# Fitting a minibinder to a bacterial DUF1257 protein

The surface to be covered is a helix and the neighboring strands near the C-terminus of a bacterial DUF1257 domain-containing protein. An 83-residue minibinder lays its first strand along the target's last strand and its fourth helix against the target's helix.

Target sequence: MSHYSEVMIELTDEGCLVAALGRLGFKGKVEVHREAQPLYGYQGDVRAQKAHIIIRQQHVGRAANDLGFERQPDGKYRVWVSDYDQKYNKYNDAWMGRLKQAYGVEKARAEARKKGYRVSEQKLDDGRIRLVMRR

Starting binder: MEEIKLDIGFKISPKEFKEYLEMIKKYSDEEYKDFFKEYGFKNKEELIEKLKKDAKENGPYALINIFIILIVLDVRYFGELFR

Folding the sequences together gives this model.
């Protein structure tokens, strides 16, 4: 049985977080719950950890455990990632960096649209995403 | 008429981090106090100390404070700084 590790993130906008997960390949595969729901392990076993945003194990990877994002009282999310999934399904620090990048893109687009900018996006050779905002 | 570019990364180099710190130092605490309050900081010094701590402890893929920088410096303040 692989244990869950806690990862704290400074992301607070649920909509942008869900959209970011969509950019990473989970569009239409993200559960959003008003009340935290239990996570399940690879064998269907219920775990002690709960989350408000969940990607169920069939979408996470081979022999995977549920991936969970639990909203904290301060509005930030705590991420539950099993040690197995970090090591063997690559839900590691680099993946977290890509999640934060995708969130940043979604947040920046939303803020720019509120200010009347039209936003275009291009992927740069070094893996950065360039937003070009015009009005 | 107006064009603004924002480059959003998935990791940060030491050079980029230093550049962001220098950019933040130019902000007025009073002019940007609503930004600091929204993100849970008293002033720019507290933000800078948080960023330095995160960079030391969390490495290049822990971009939590880069999100704060990217969201606020480049989007909310473009009209204030680049017009």
């Amino acid at each position: 049985m692989s244990h869950y590790s806690e990862v704290m993130i400074e992301l607070t906008d649920e909509g942008c977080l869900v959209a970011a997960l969509g950019r990473l390949g989970f569009k239409g595969k993200v559960e959003v719950h008003r009340e935290a729901q239990p996570l399940y392990g690879y064998q269907g076993d219920v775990r002690a950890q709960k989350a408000h945003i969940i990607i169920r194990q069939q979408h996470v990877g081979r022999a995977a455990n549920d991936l969970g994002f639990e909203r904290q009282p301060d509005g930030k999310y705590r991420v539950w990632v099993s040690d197995y999934d970090q090591k063997y399904n690559k839900y590691n620090d680099a993946w977290m960096g890509r999640l934060k990048q995708a969130y940043g893109v979604e947040k920046a687009r939303a803020e720019a649209r509120k200010k009347g900018y039209r936003v275009s996006e291009q992927k740069l050779d070094d893996g950065r995403i360039r937003l070009v905002m015009r009005r | 008429m107006e064009e603004i570019k924002l480059d959003i990364g998935f990791k940060i180099s030491p050079k980029e981090f230093k550049e962001y710190l220098e950019m933040i130092k130019k902000y007025s605490d009073e002019e940007y106090k609503d930004f600091f309050k929204e993100y849970g900081f008293k002033n720019k010094e507290e933000l800078i100390e948080k960023l330095k701590k995160d960079a030391k402890e969390n490495g290049p893929y822990a971009l939590i404070n880069i999100f704060i920088i990217l969201i606020v410096l480049d989007v909310r303040y473009f009209g204030e700084l680049f017009r």

All structures and effects described here come from computation, and none from experiment. Each design mutates the parent sequence, the best binder so far, and replaces it only if it is predicted to bind better.

## Design 1

What does E2→F + F10→T do to the starting binder?

Prediction: a gain, and this becomes the parent sequence. On the binder's strand, F2 gives up glutamate's hydrogen bond to target Y117 and salt bridge to target R135, but packs against both. Binder E80 takes over those polar bonds, a plausible division of labor. In the loop, the smaller T10 keeps target Q101 and trades R98 and G127 for G97.

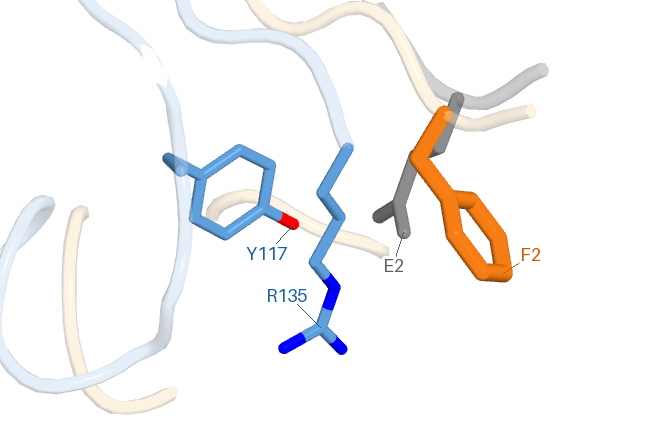
E2→F beside Y117 and R135, with the old side chain gray, the new one orange and target residues blue. Here and below, any dashes link polar atoms that lie close in one sampled model; some don't hold up in repeat predictions, and the text doesn't count them.

## Design 2

How does I64→S fare in the loop before the fourth helix?

Prediction: binding is stronger, so S64 is carried forward. Isoleucine only grazes target K100, whereas S64 and its neighbor L63 both form backbone hydrogen bonds to it. The smaller residue may let the loop settle closer.

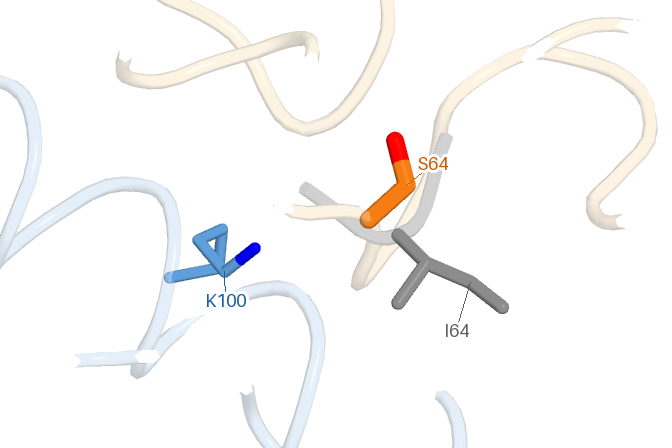
I64→S beside target K100.

## Design 3

What follows from E3→W + K5→L + Y27→N + I66→L?

Prediction: affinity increases, and all four mutations join the parent sequence. W3 gives up a salt bridge to target R134 and makes only light contacts. L5 shifts from target V132 to R130, perhaps helped by shedding a positive charge near that arginine. Binder positions 27 and 66 have no steady target contact, and no single mutation can be credited.

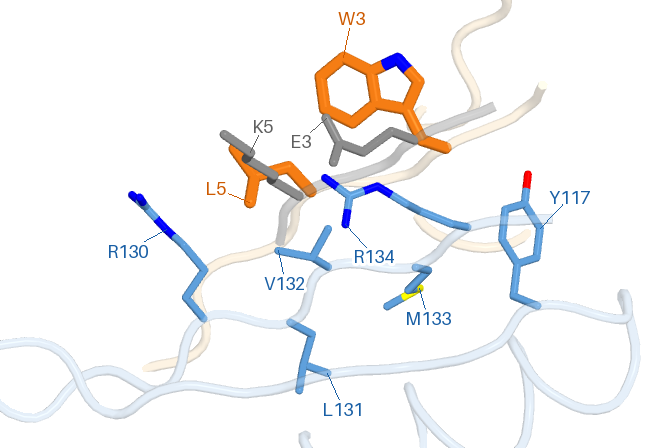
E3→W and K5→L with target Y117 and R130 through R134.

## Design 4

What happens with N65→P at the start of the fourth helix?

Prediction: binding is about the same, and the parent sequence stays. Proline rests against target E10 just as asparagine does. A helix's first turn often accommodates proline, which may explain the tolerance.

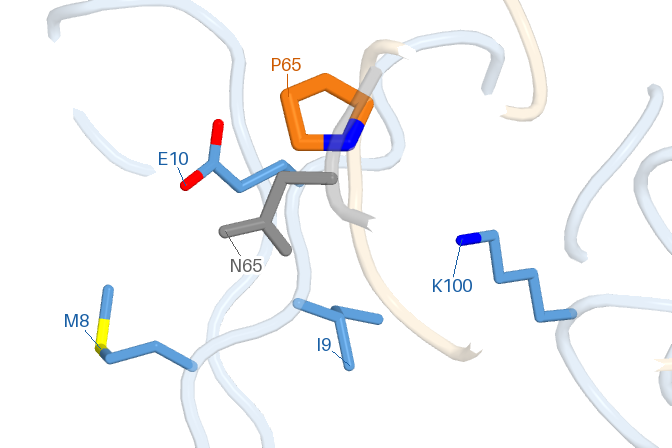
N65→P near target M8, I9, E10 and K100.

## Design 5

How does the fourth helix respond to I68→L + V72→T + V75→L + R76→K?

Prediction: a large loss. In the parent sequence, I68 meets target Y103, V72 meets K107 and E111, V75 nestles among A108, E111, A112 and M133, and R76 pairs with E111. All these contacts vanish, leaving T72 brushing target K115. The substitutions look conservative, but this face seems to need a close fit in shape.

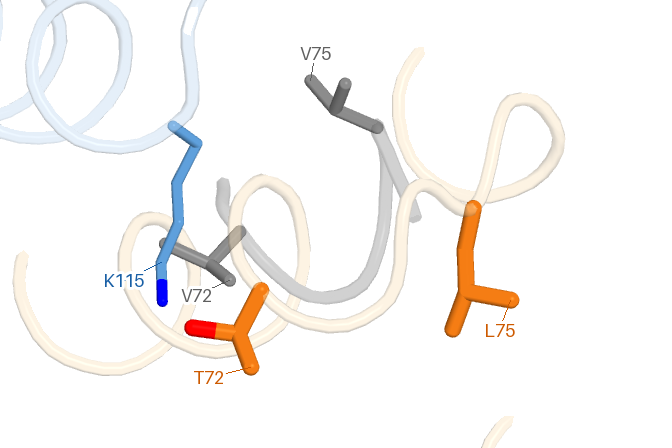
V75→L and V72→T near target K115, with the old binder laid onto the new pose.

## Design 6

What comes of I4→P + N65→D + F67→Y?

Prediction: binding is much weaker. D65 gains a salt bridge to target K100, while Y67 loses phenylalanine's contact with it. P4 keeps target M133 but loses Y117, and binder F2 loses its backbone bond to target R135. Proline has no amide hydrogen and suits strands poorly, so it may loosen this end.

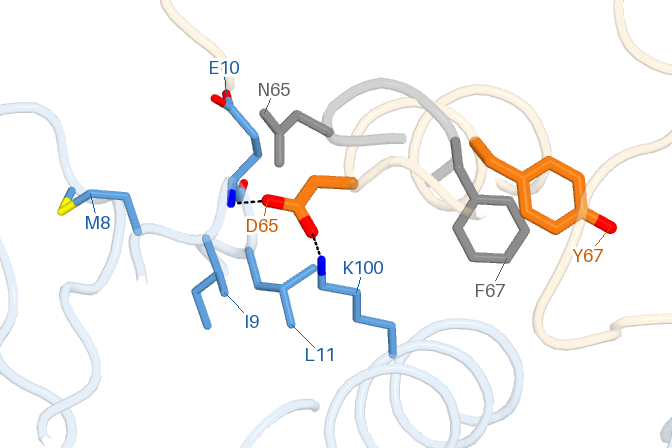
N65→D and F67→Y with target M8 through L11 and K100.

## Design 7

What if F2→E restores the original glutamate?

Prediction: affinity decreases. The salt bridge to target R135 returns, but both position 2 and binder E80 stop packing on target Y117. This lone mutation suggests that covering the tyrosine is worth more than the added charge pair.

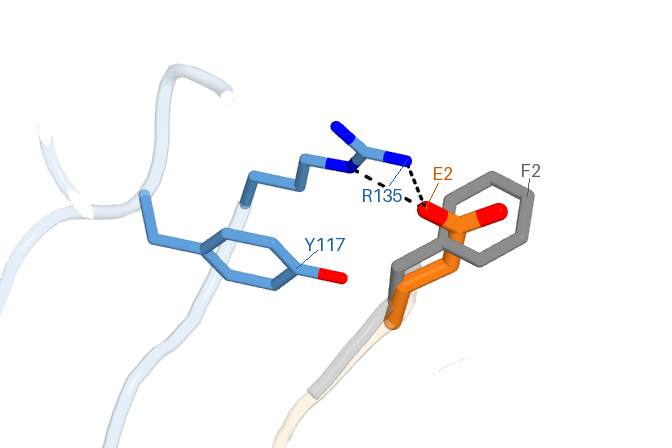
F2→E beside target Y117 and R135.

## Design 8

What is the effect of I68→D in the fourth helix?

Prediction: the mutation is computed to be unfavorable. Aspartate keeps contact with target Y103 and adds hydrogen bonds to it and to target T12. However, the binder shifts, and its F2 takes the backbone pairing with target M133 away from I4. The new polar bonds apparently do not repay that slip.

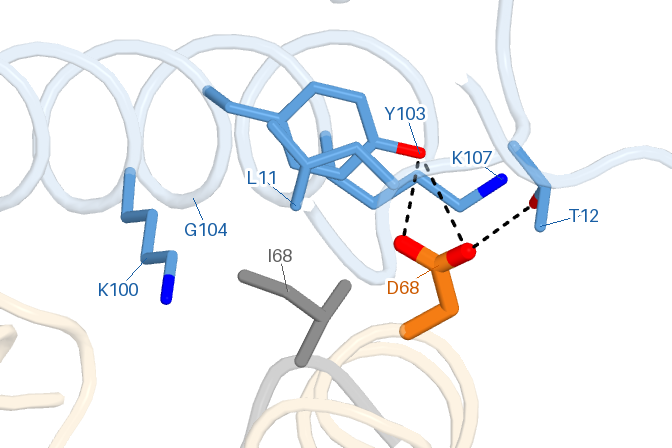
I68→D among target T12, K100, Y103 and K107.

## Design 9

Where does W3→Y + I71→D lead?

Prediction: this design binds far worse. Y3 packs on target R134, but D71 abandons isoleucine's seat on target G104 and A108. Binder V75 also loses target A108, E111 and A112. Glycine and alanine side chains offer a carboxylate no partner, which likely drives the helix away.

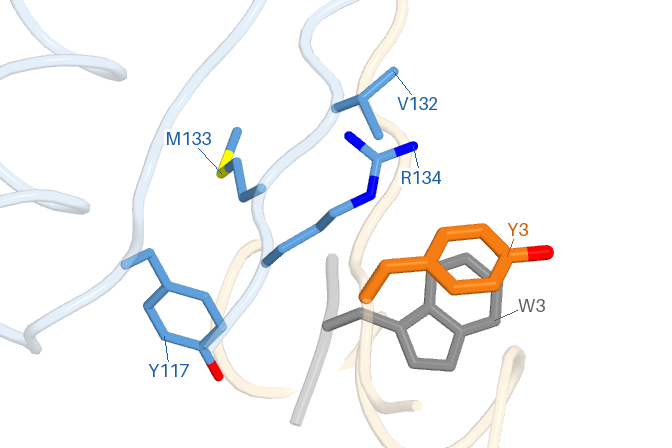
W3→Y with target Y117, V132, M133 and R134.

## Design 10

What does F2→I + I4→F + L6→G + I68→W bring?

Prediction: affinity drops sharply. The binder shifts, and its positions 2, 4 and 6 lose their backbone bonds to target R135, M133 and L131. Glycine's flexibility and phenylalanine's bulk could both disturb the pairing. In the helix, W68 keeps target Y103, adds K107 and bonds to the E10 backbone, seemingly too little to compensate.

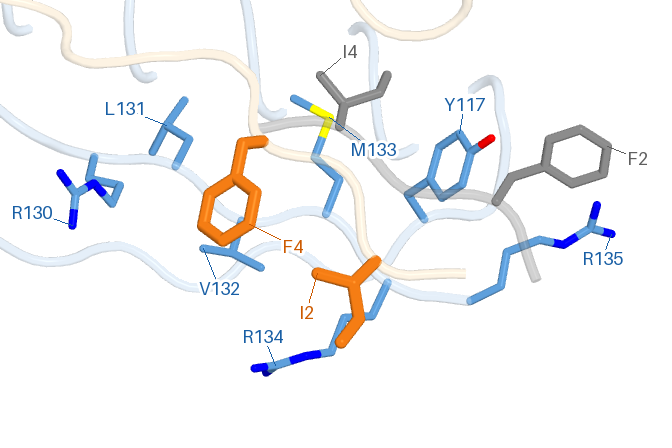
I4→F and F2→I with target Y117 and R130 through R135.

## Design 11

How does L6→P + I8→K + I68→V + R76→G turn out?

Prediction: a large loss, with no reliable placement of the binder, so its new contacts are unknown. Chemistry suggests several causes. Proline cannot donate a backbone hydrogen bond to target L131, and lysine brings charge to where I8 packs on target V105 and L131. Valine shortens the reach toward target Y103, and glycine cannot pair with target E111.

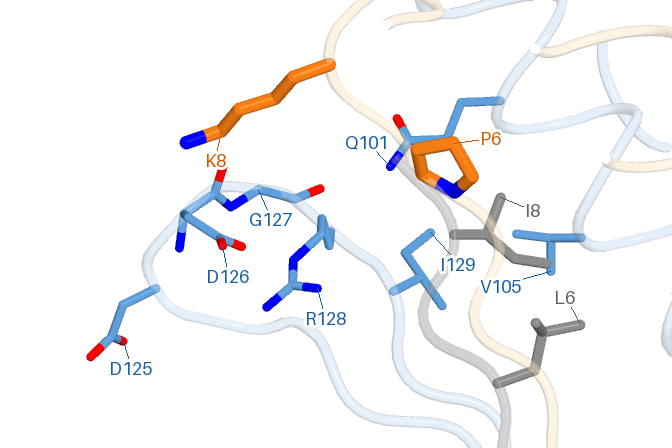
I8→K and L6→P near target Q101, V105 and I129, with the variant laid onto the earlier design's pose.

## Design 12

What results from D7→P + I8→P + E80→I?

Prediction: binding weakens greatly. Binder position 7 loses its salt bridges to target R128 and R130, position 8 its backbone bond to I129, and position 80 its hold on Y117 and R135. The strand slips out of register, probably from both the adjacent prolines and the missing charges.

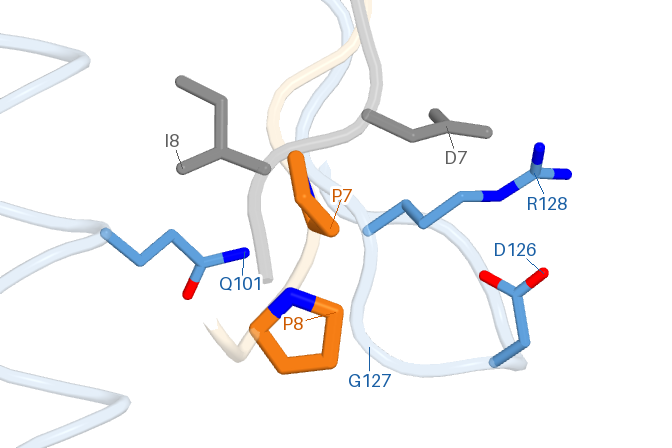
I8→P and D7→P near target Q101, G127 and R128, with the old binder laid onto the new pose.

## Design 13

What about D7→S + F67→Y + E80→F?

Prediction: the combination is strongly unfavorable. S7 only skims target Q101 and R128, while Y67 and F80 make no lasting target contact. The strand slips again, this time without proline, suggesting that one or both acids help align it by pairing with the target's arginines.

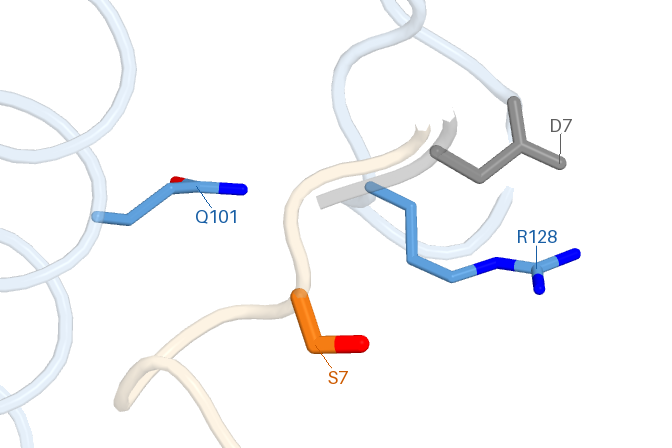
D7→S near target Q101 and R128, with the old binder laid onto the new pose.

## Design 14

How does L6→M + R76→K compare with the parent sequence?

Prediction: it binds much worse. M6 preserves leucine's contacts with target L131 and M133, but K76 loses target E111 and K115. The pose shifts, and binder V72 and V75 shed contacts too. Lysine, which lacks arginine's broad hydrogen-bonding head, is the likelier cause, though it is not tested alone.

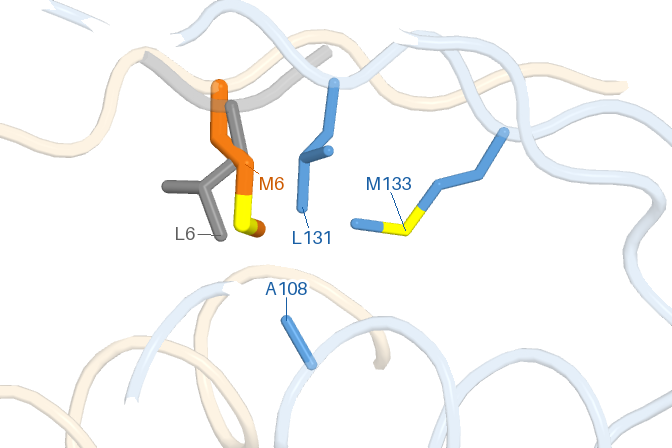
L6→M with target A108, L131 and M133.

## Design 15

What is the outcome of W3→E + I8→F + I68→D?

Prediction: a steep loss. E3 regains its salt bridge to target R134, and D68 again bonds to target T12 and Y103. F8 keeps its backbone bonds and reaches target G104 and A108, where binder I71 also packs. Crowding there may explain why binder V72 and V75 lose contacts, although D68 is already computed to be unfavorable alone.

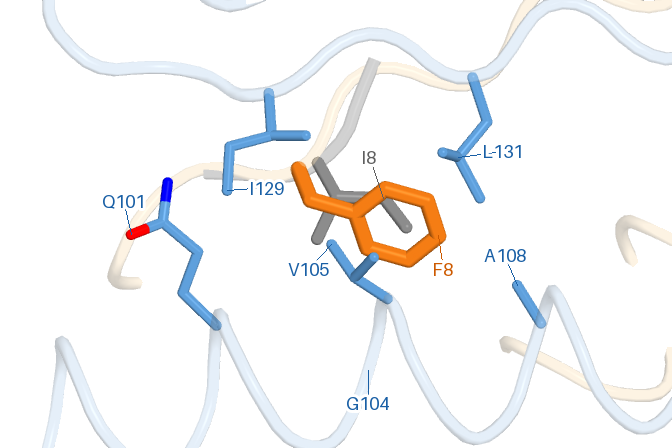
I8→F among target Q101, G104, V105, A108, I129 and L131.

## Design 16

What does F67→I do in the fourth helix?

Prediction: affinity is essentially unchanged, so F67 stays. Isoleucine drops the contact with target K100 at no evident cost. The loss of that same contact is therefore unlikely to explain designs 6 and 13.

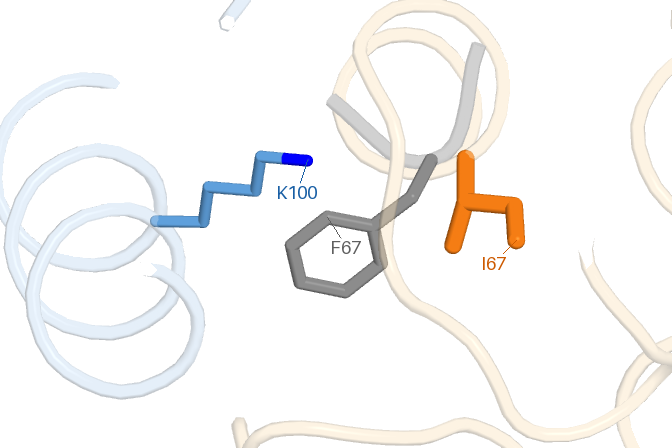
F67→I beside target K100.

## Design 17

What happens under F2→W + V72→H + R76→N?

Prediction: binding is far weaker. W2 holds target R135 but not Y117. H72 loses target K107 and scarcely reaches E111, and the short, neutral N76 cannot form arginine's salt bridge. The pose shifts, and binder I71 and V75 lose packing, consistent with an unseated helix.

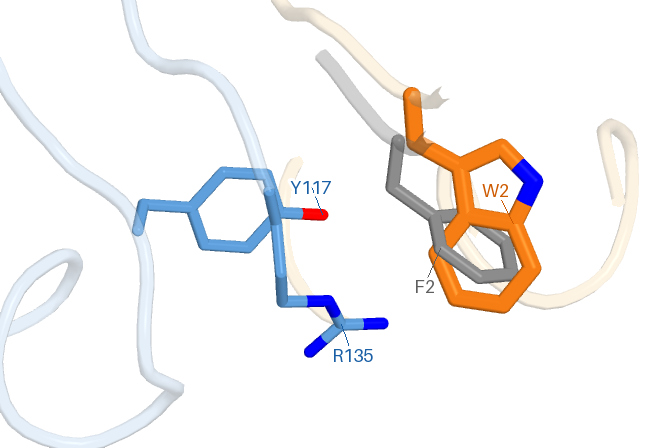
F2→W beside target Y117 and R135.

## Design 18

What is the effect of N65→G + I69→L + D74→Y, all in the fourth helix?

Prediction: a gain, and all three mutations are kept. G65 only brushes target I9, E10 and L11, where asparagine packs on E10. Binder positions 69 and 74 have no steady target contact before or after. Elsewhere, binder W3 settles on target R134 and L6 leaves M133. These contacts do not explain the improvement.

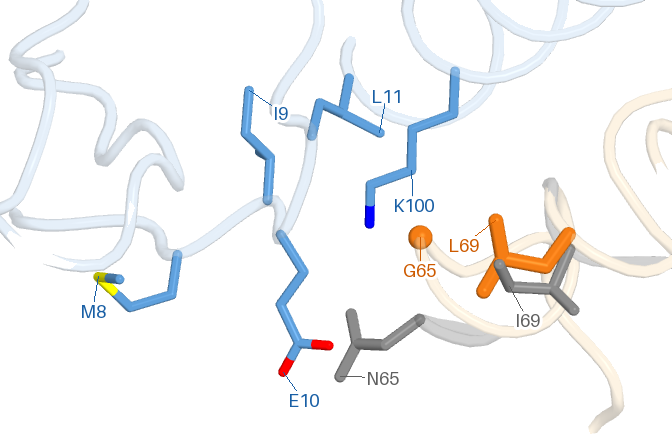
N65→G and I69→L with target M8 through L11 and K100.

## What this target wants

Design 18 is the best overall. It is predicted to bind far better than the starting binder, with a confidently modelled interface.

Final binder: MFWILLDIGTKISPKEFKEYLEMIKKNSDEEYKDFFKEYGFKNKEELIEKLKKDAKENGPYALSGLFILLIVLYVRYFGELFR

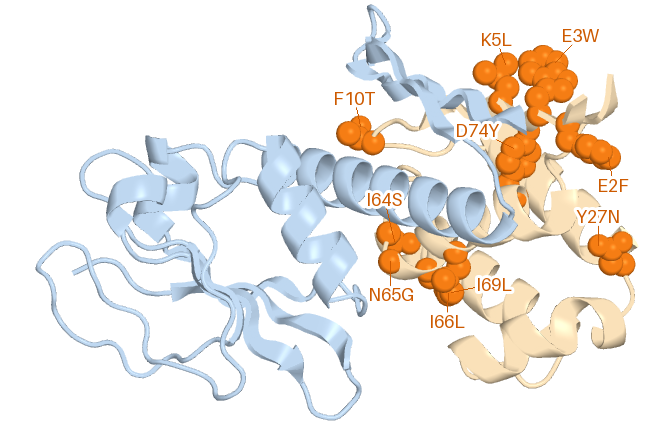
The final complex, with the target pale blue, the binder pale orange and side chains that differ from the start as orange spheres.

The predictions favor a binder strand whose positions 2, 4, 6 and 8 pair through the backbone with target R135, M133, L131 and I129. Phenylalanine at 2 and isoleucine at 4 cover target Y117, and isoleucine at 8 rests on V105. Binder D7 supplies an acid for target R128 and R130, and E80 supplies one for R135.

In the binder's helix, they favor the branched hydrophobic residues I68, I71, V72 and V75 along the target from Y103 to A112, with R76 pairing with target E111. Serine suits binder loop position 64, while positions 65 and 67 tolerate some variation.

The predictions disfavor designs that put proline or glycine in the strand, add acids to the helix's packing face, or replace D7, R76 or E80, though most of this evidence comes from combined mutations. An extra salt bridge or hydrogen bond is not expected to help when it costs packing or strand alignment.